# Substitutions in a nanobody against a Sphingomonas BLUF protein

Our target is a BLUF domain-containing protein from Sphingomonas.

Target sequence: MLERIVYISAAREPQTEESVGRILDVSRSRNAANHITGLLIGGGAWWMQLIEGETDKLEPIWQSIRADPRHDPVVMVQRRAVRQRSFTGWSLQFRDTDDEEFGTLLEELTGSIGDPRLRKQVRRFADVFLKPGTKLPEFGAD

Starting nanobody, numbered sequentially along the chain: QVQLVESGGGLVQPGRSLRLSCAASGYTVSNKYNAWYRQAPGKQRELVASIYSGDRTYYADSVKGRFTISRDNGKNTVYLQMNSLKPEDTAVYYCNVGLGKYWGQGTQVTVSS

Co-folded model of the target and the binder:
């Protein structure tokens, strides 16, 4: 059964190019191997992800996401069966600057989401919470 | 417009070395995420090596100690030095920049006796 999971989460480590790059490297490899498609967006110490896949492949990945100490809390926004995928692959988009490139790309990527309420929720979350240039302090620094 | 052009692939014997290059235009590689991926026929594309801001690196277990990712900021080019090549390293190698946003067309590496 094809399902979609949508969640938001608060980052517990700095969202630096290194930490985001590590998430990208690990997630892209794992999701490709399990035929998981979707979109991860981040910025302003927040994450939001939409993932799509067959239940038997998706469930272990979801449990791993929930257990990952690099973000907390992790709040499920939606889980439902879907008839078809919205995305052809899995990608990550990170808002590191306040420029039009991120907004244009987000509109393009979310345009493939068939559910207009979900599409609006993703766009509004990005607009309100994924603030450019905001990074968490270094862990252990005070 | 971002363009990535990989080069340096070829046919080599096991145990030999190759150096791959990824020349970037429209994108500055210095102090950014740059990565090499590879894809063998019938297999999923897999990470080989990454270099991040501050020049910290990450390697897949299968290539640690044999491959080295680096960059030359003056030439806006990312490199993959591949030593002690094995038949299982045979693949098309792809350059990736922009945290997954931009990909090259790939360069073939074939390791065969």
């Amino acid at each position: 059964m094809l399902e979609r999971i949508v969640y938001i989460s608060a980052a517990r480590e700095p969202q630096t190019e290194e930490s985001v790059g590590r998430i990208l490297d690990v997630s892209r490899s794992r999701n490709a191997a399990n035929h998981i498609t979707g979109l991860l967006i981040g910025g302003g110490a927040w994450w939001m992800q939409l993932i799509e896949g067959e239940t038997d492949k998706l469930e272990p990945i979801w449990q791993s996401i929930r257990a990952d100490p690099r973000h907390d809390p992790v709040v499920m926004v939606q889980r439902r069966a879907v008839r078809q995928r919205s995305f052809t692959g899995w990608s990550l988009q990170f808002r590191d600057t306040d420029d039009e490139e991120f907004g244009t790309l987000l509109e393009e990527l979310t345009g493939s989401i068939g559910d207009p309420r979900l599409r609006k929720q993703v766009r509004r979350f990005a607009d309100v919470f994924l603030k450019p240039g905001t990074k968490l302090p270094e862990f252990g620094a005070d | 417009q971002v363009q990535l052009v990989e080069s340096g692939g070829g046919l080599v014997q096991p145990g030999r070395s190759l150096r791959l290059s990824c020349a970037a235009s429209g994108y500055t590689v210095s102090n950014k995420y740059n990565a090499w991926y590879r894809q063998a026929p019938g297999k999923q594309r897999e990470l080989v090596a990454s270099i991040y801001s501050g020049d910290r690196t990450y390697y897949a277990d299968s290539v640690k100690g044999r491959f080295t990712i680096s960059r030359d900021n003056g030439k806006n080019t990312v490199y993959l030095q591949m030593n002690s090549l094995k038949p299982e390293d045979t693949a098309v190698y792809y350059c990736n920049v922009g945290l997954g946003k931009y990909w090259g067309q790939g360069t073939q590496v074939t390791v065969s006796s």

Every structure and outcome here comes from a computational model, and nothing has been measured in the laboratory.

## Trial 1: Arg56→Ser and Lys101→Ser

We begin with Arg56→Ser in CDR2 and Lys101→Ser in CDR3, and the pair is predicted to be beneficial. Arg56 forms a salt bridge with the target's Glu18, but it also brings positive charge close to the target's Arg22. A small, neutral serine hydrogen-bonds to both, plausibly relieving that repulsion.

At binder position 101, lysine only grazes the target's Gln93, Glu101 and Leu105, and serine grazes just Gln93. Elsewhere, binder Tyr33 stops nestling against target Glu17, and binder Leu99 loses target Leu24. We cannot credit either substitution alone, but we keep both. This design becomes the reference, the best so far, on which we build.

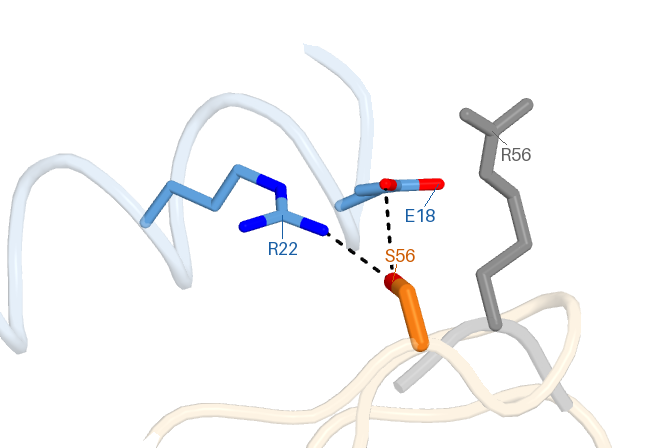
Arg56→Ser beside target Glu18 and Arg22, with the old side chain in gray, the new one in orange and target residues in blue. These views use one predicted model apiece and draw its polar contacts as dashes; the description keeps to bonds found in a majority of the models.

## Trial 2: Tyr52→Asn

Next comes Tyr52→Asn in CDR2, which scores far below the reference. The tyrosine lies against the target's Glu18, Gly21, Arg22 and Asp25, and hydrogen-bonds to Asp25. With asparagine, the model finds no convincing complex, so we have no new contacts to inspect. Presumably this shorter side chain cannot cover the same stretch of helix.

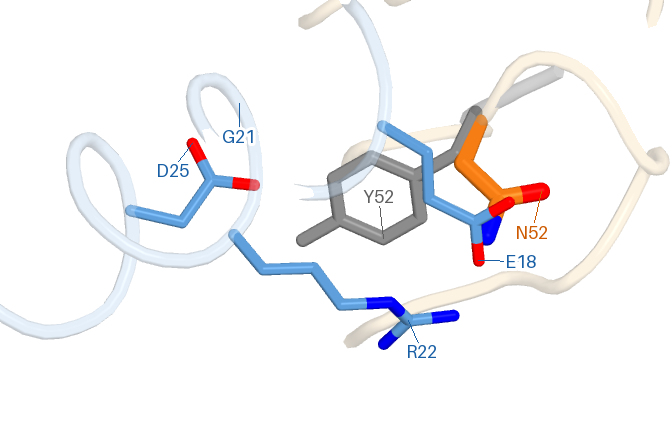
Tyr52→Asn, overlaid on the reference pose, with target Glu18, Gly21, Arg22 and Asp25.

## Trial 3: Lys32→Tyr

In CDR1, Lys32→Tyr is predicted to weaken binding sharply. Lys32 rests against the target's Glu17, and the tyrosine variant has no dependable placement on the target. A flexible, positive side chain may suit that acidic neighbor better than a bulky ring, although no salt bridge is modelled there.

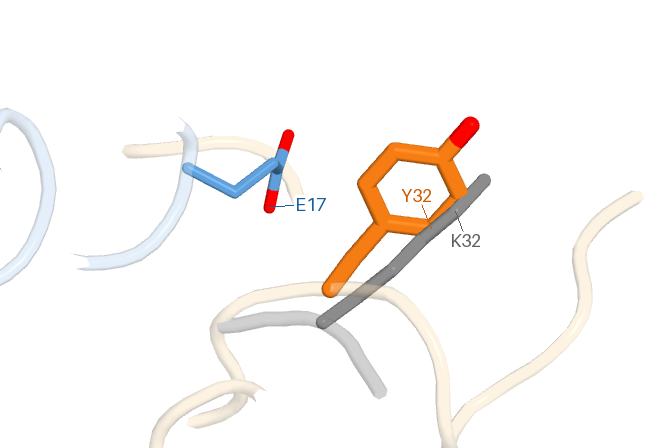
Lys32→Tyr, superimposed on the reference pose, near target Glu17.

## Trial 4: Tyr52→Val and Tyr102→Lys

Now we combine Tyr52→Val with Tyr102→Lys in CDR3, and the result scores well below the reference. Valine has neither the ring nor the hydroxyl that Tyr52 presents to the target helix, while Tyr102 only brushes the target's Glu101 in the reference. The variant's binding mode is uncertain. Trial 2 makes us suspect position 52, but we cannot separate the two effects.

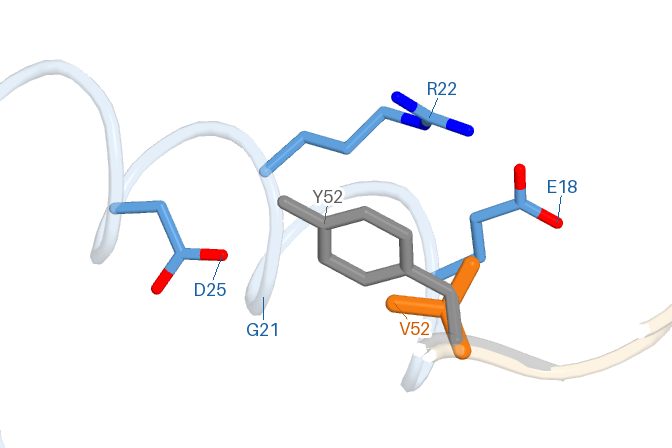
Tyr52→Val, placed on the reference pose, among target Glu18, Gly21, Arg22 and Asp25.

## Trial 5: Tyr52→Thr

Tyr52→Thr is predicted to be strongly deleterious, and it yields no reliable complex. Threonine does offer a hydroxyl, but holds it close to the backbone. It probably cannot reach the target's Asp25 as tyrosine does, or spread over Gly21.

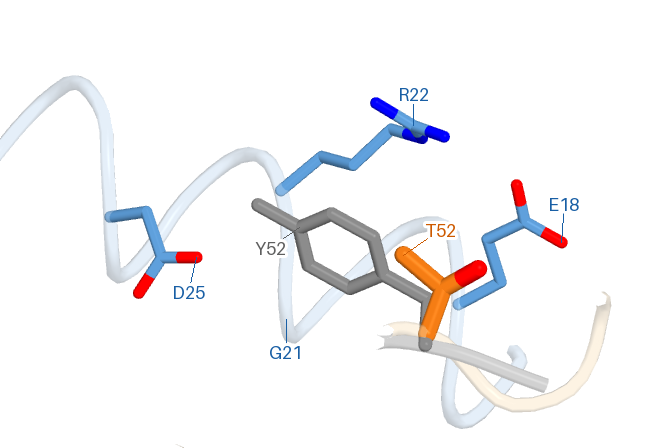
Tyr52→Thr, mapped onto the reference pose, facing target Glu18, Gly21, Arg22 and Asp25.

## Trial 6: Tyr52→Phe

With Tyr52→Phe, predicted binding weakens greatly, and the model cannot settle on an arrangement. This is an instructive comparison, because the ring stays and only the hydroxyl goes. We can infer that the hydrogen bond to the target's Asp25 matters, and that aromatic contact alone is not enough.

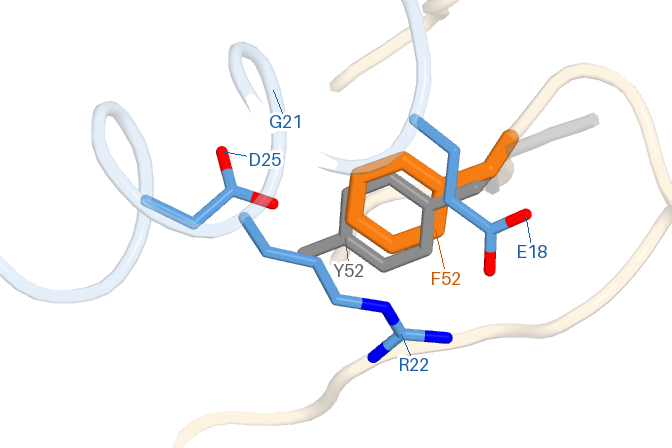
Tyr52→Phe with target Glu18, Gly21, Arg22 and Asp25.

## Trial 7: Leu99→Arg

Moving to CDR3, Leu99→Arg scores far below the reference. Leucine sits against the target's Glu17 and Val20, whereas the arginine variant has no trustworthy pose. The nearby glutamate might seem to invite a positive charge, but the site probably needs a compact hydrophobic group against Val20.

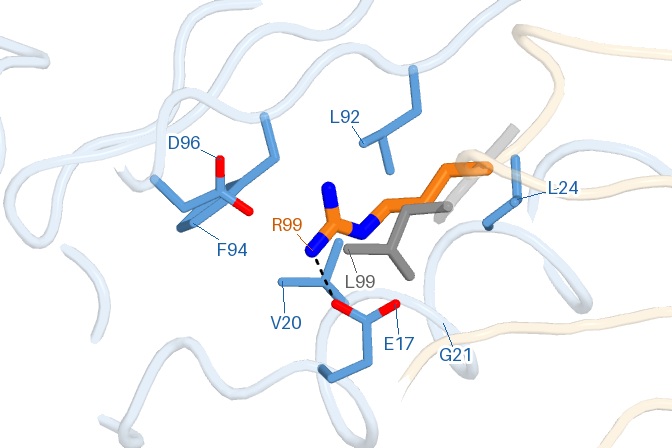
Leu99→Arg amid target Glu17, Val20, Gly21, Leu24, Leu92, Phe94 and Asp96.

## Trial 8: Tyr58→Asn

Back in CDR2, Tyr58→Asn is predicted to strengthen binding. Tyrosine makes only glancing contact with the target's Ser29, and asparagine makes similarly faint contact with Asp25. Those contacts do not explain the gain. We carry Asn58 forward in the new reference.

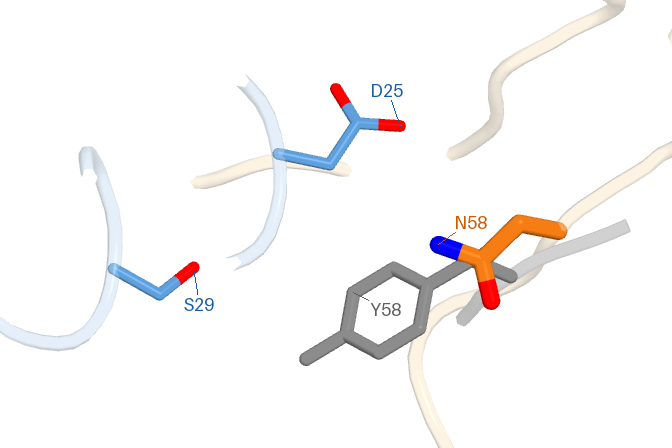
Tyr58→Asn near target Asp25 and Ser29.

## Trial 9: Ser56→Tyr

Ser56→Tyr is predicted to be highly deleterious. Serine hydrogen-bonds to the target's Glu18 and Arg22, while tyrosine simply leans against Glu18. Ring contact apparently makes a poor exchange for polar bonds to these charged side chains.

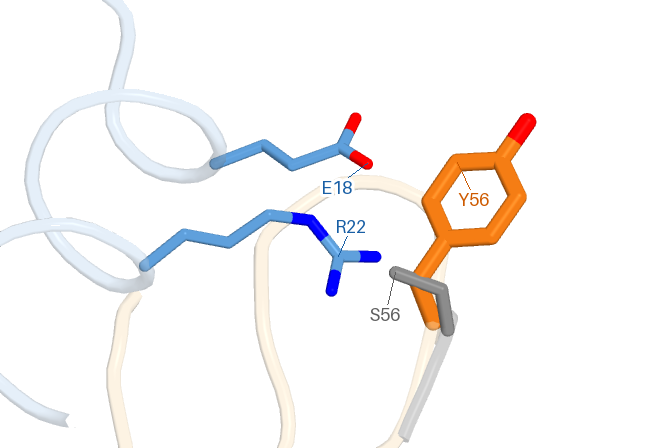
Ser56→Tyr beside target Glu18 and Arg22.

## Trial 10: Tyr52→Glu

For Tyr52→Glu, the prediction is a large loss of binding, with no credible complex. Glutamate gives up the ring and cannot normally donate a hydrogen bond to the target's Asp25. It would also put negative charge near Asp25 and Glu18, which may outweigh any attraction to Arg22.

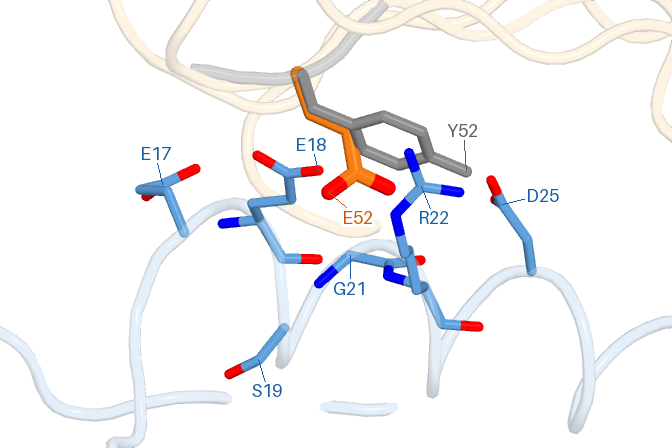
Tyr52→Glu, overlaid on the reference pose, with target Glu17, Glu18, Ser19, Gly21, Arg22 and Asp25.

## Trial 11: Tyr52→Trp

Tyr52→Trp also lands far below the reference, and its docking is unresolved. Tryptophan is aromatic and can donate a hydrogen bond, but it is wider and its donor sits elsewhere. Taken together, the variants suggest that the target requires tyrosine's particular geometry, with a ring over Gly21 and a hydroxyl at Asp25.

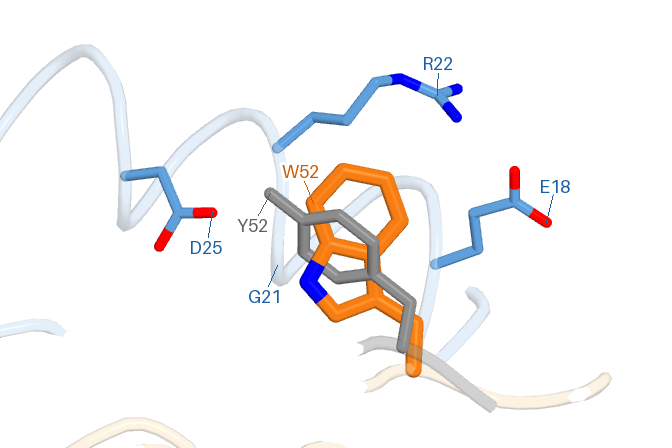
Tyr52→Trp against target Glu18, Gly21, Arg22 and Asp25.

## Trial 12: Ser56→Asp

Ser56→Asp is predicted to weaken binding, though less severely than tyrosine at this position. In place of serine's hydrogen bonds, aspartate gains a salt bridge to the target's Arg22 and brings like charge close to Glu18. Notice that this mirrors the original arginine. Either charge attracts one neighbor and repels the other, which may be why a small, neutral hydroxyl fits.

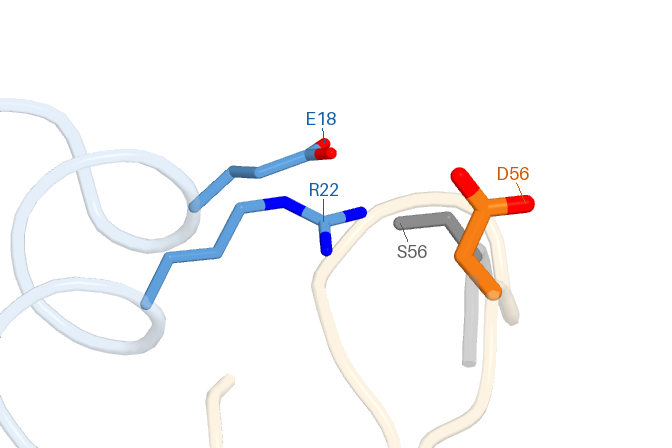
Ser56→Asp with target Glu18 and Arg22.

## Trial 13: Ser101→Arg

In CDR3, Ser101→Arg scores above the reference. In the current reference, serine hydrogen-bonds to the target's Gln93. Arginine preserves that bond, adds salt bridges to the target's Asp99 and Glu101, and lies along Leu105. The starting lysine made only light contacts here, so the benefit probably involves arginine's reach and broad guanidinium group as well as its charge. Arg101 joins the reference.

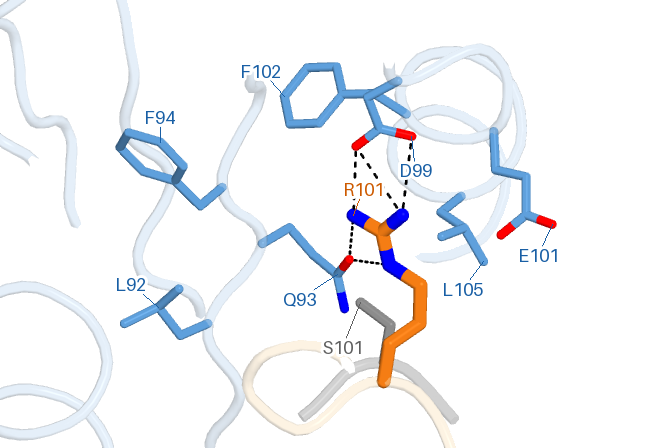
Ser101→Arg among target Leu92, Gln93, Phe94, Asp99, Glu101, Phe102 and Leu105.

## Trial 14: Gly100→Ile

One residue away, Gly100→Ile is predicted to be strongly deleterious. Glycine just skims the target's Leu24 and Arg28, while isoleucine presses against Leu24, Ser91, Leu92 and Gln93. But binder Arg101 loses its hydrogen bond to target Gln93 and its salt bridge to target Asp99, and binder Lys32 loses target Glu17. The added bulk seems to shift the nanobody's loops, so new local contact comes at the expense of existing interactions.

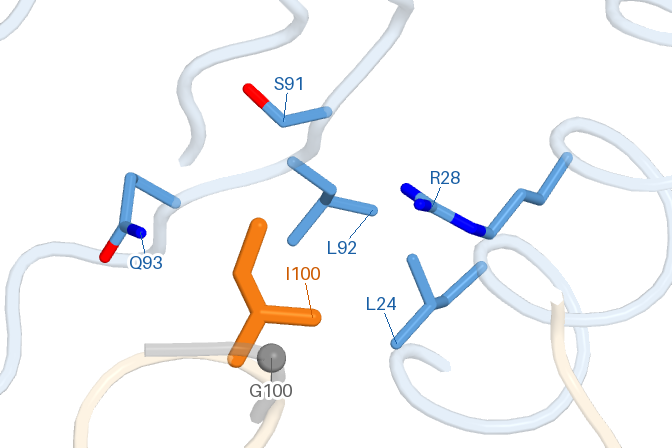
Gly100→Ile with target Leu24, Arg28, Ser91, Leu92 and Gln93.

## Trial 15: Asn31→Tyr and Ser50→Tyr

Pairing Asn31→Tyr in CDR1 with Ser50→Tyr in CDR2 gives a design far below the reference. Asn31 has only slight contact with the target's Glu17, whereas Ser50 hydrogen-bonds to Asp25. With both tyrosines present, no well-defined complex emerges. Crowding around Asp25 is a plausible cause, but neither substitution is tested alone.

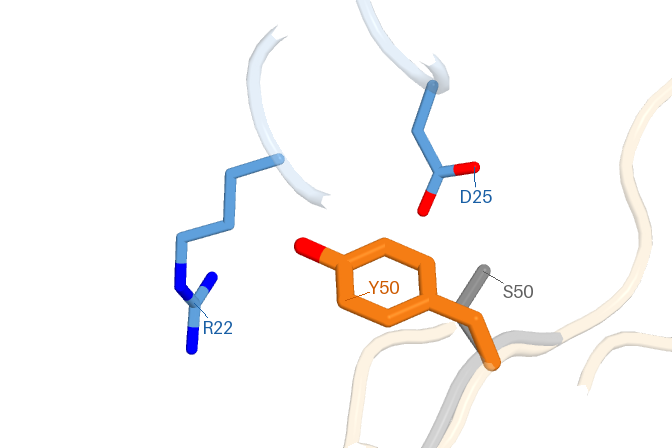
Ser50→Tyr, superimposed on the reference pose, near target Arg22 and Asp25.

## What this target wants from a binder

The best design overall is the reference from trial 13, carrying Arg56→Ser, Tyr58→Asn and, relative to the start, Lys101→Arg. It scores far above the starting nanobody, and its interface is modelled with confidence.

Final sequence: QVQLVESGGGLVQPGRSLRLSCAASGYTVSNKYNAWYRQAPGKQRELVASIYSGDSTNYADSVKGRFTISRDNGKNTVYLQMNSLKPEDTAVYYCNVGLGRYWGQGTQVTVSS

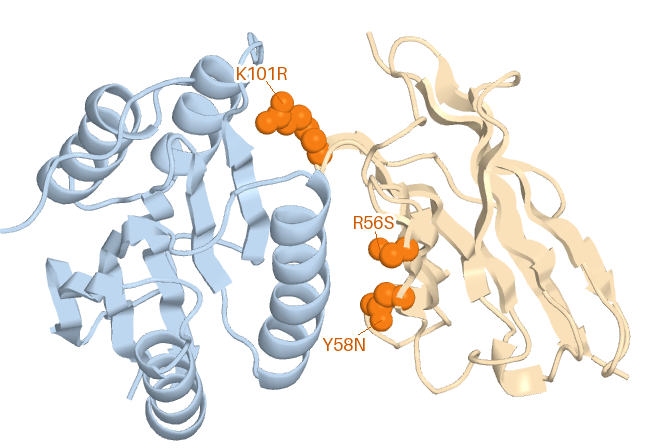
The final complex, with the target in pale blue, the binder in pale orange and side chains that differ from the start as orange spheres.

So what do the predictions favor? At the center, they favor hydrogen-bond donors around the target's Asp25, supplied by binder Tyr33, Ser50 and Tyr52. Tyr33 and Tyr52 also cover the helix around Gly21, and no tested replacement for Tyr52 is tolerated. Farther along, target Arg28 hydrogen-bonds to binder Tyr37 and Asn96 and rests against Trp103, although we have not varied those positions.

Around that center, the predictions favor a small, neutral hydroxyl at binder position 56, bridging target Glu18 and Arg22. They prefer lysine to tyrosine at 32 and, for unclear reasons, asparagine to tyrosine at 58. In CDR3, they favor hydrophobic Leu99 against target Val20 and Phe94, a glycine at 100, and an arginine at 101 reaching target Asp99 and Glu101.

By the same predictions, we should avoid charge or a large ring at binder position 56, arginine at 99, bulk at 100, and anything that disturbs the hydrogen bonds to the target's Asp25.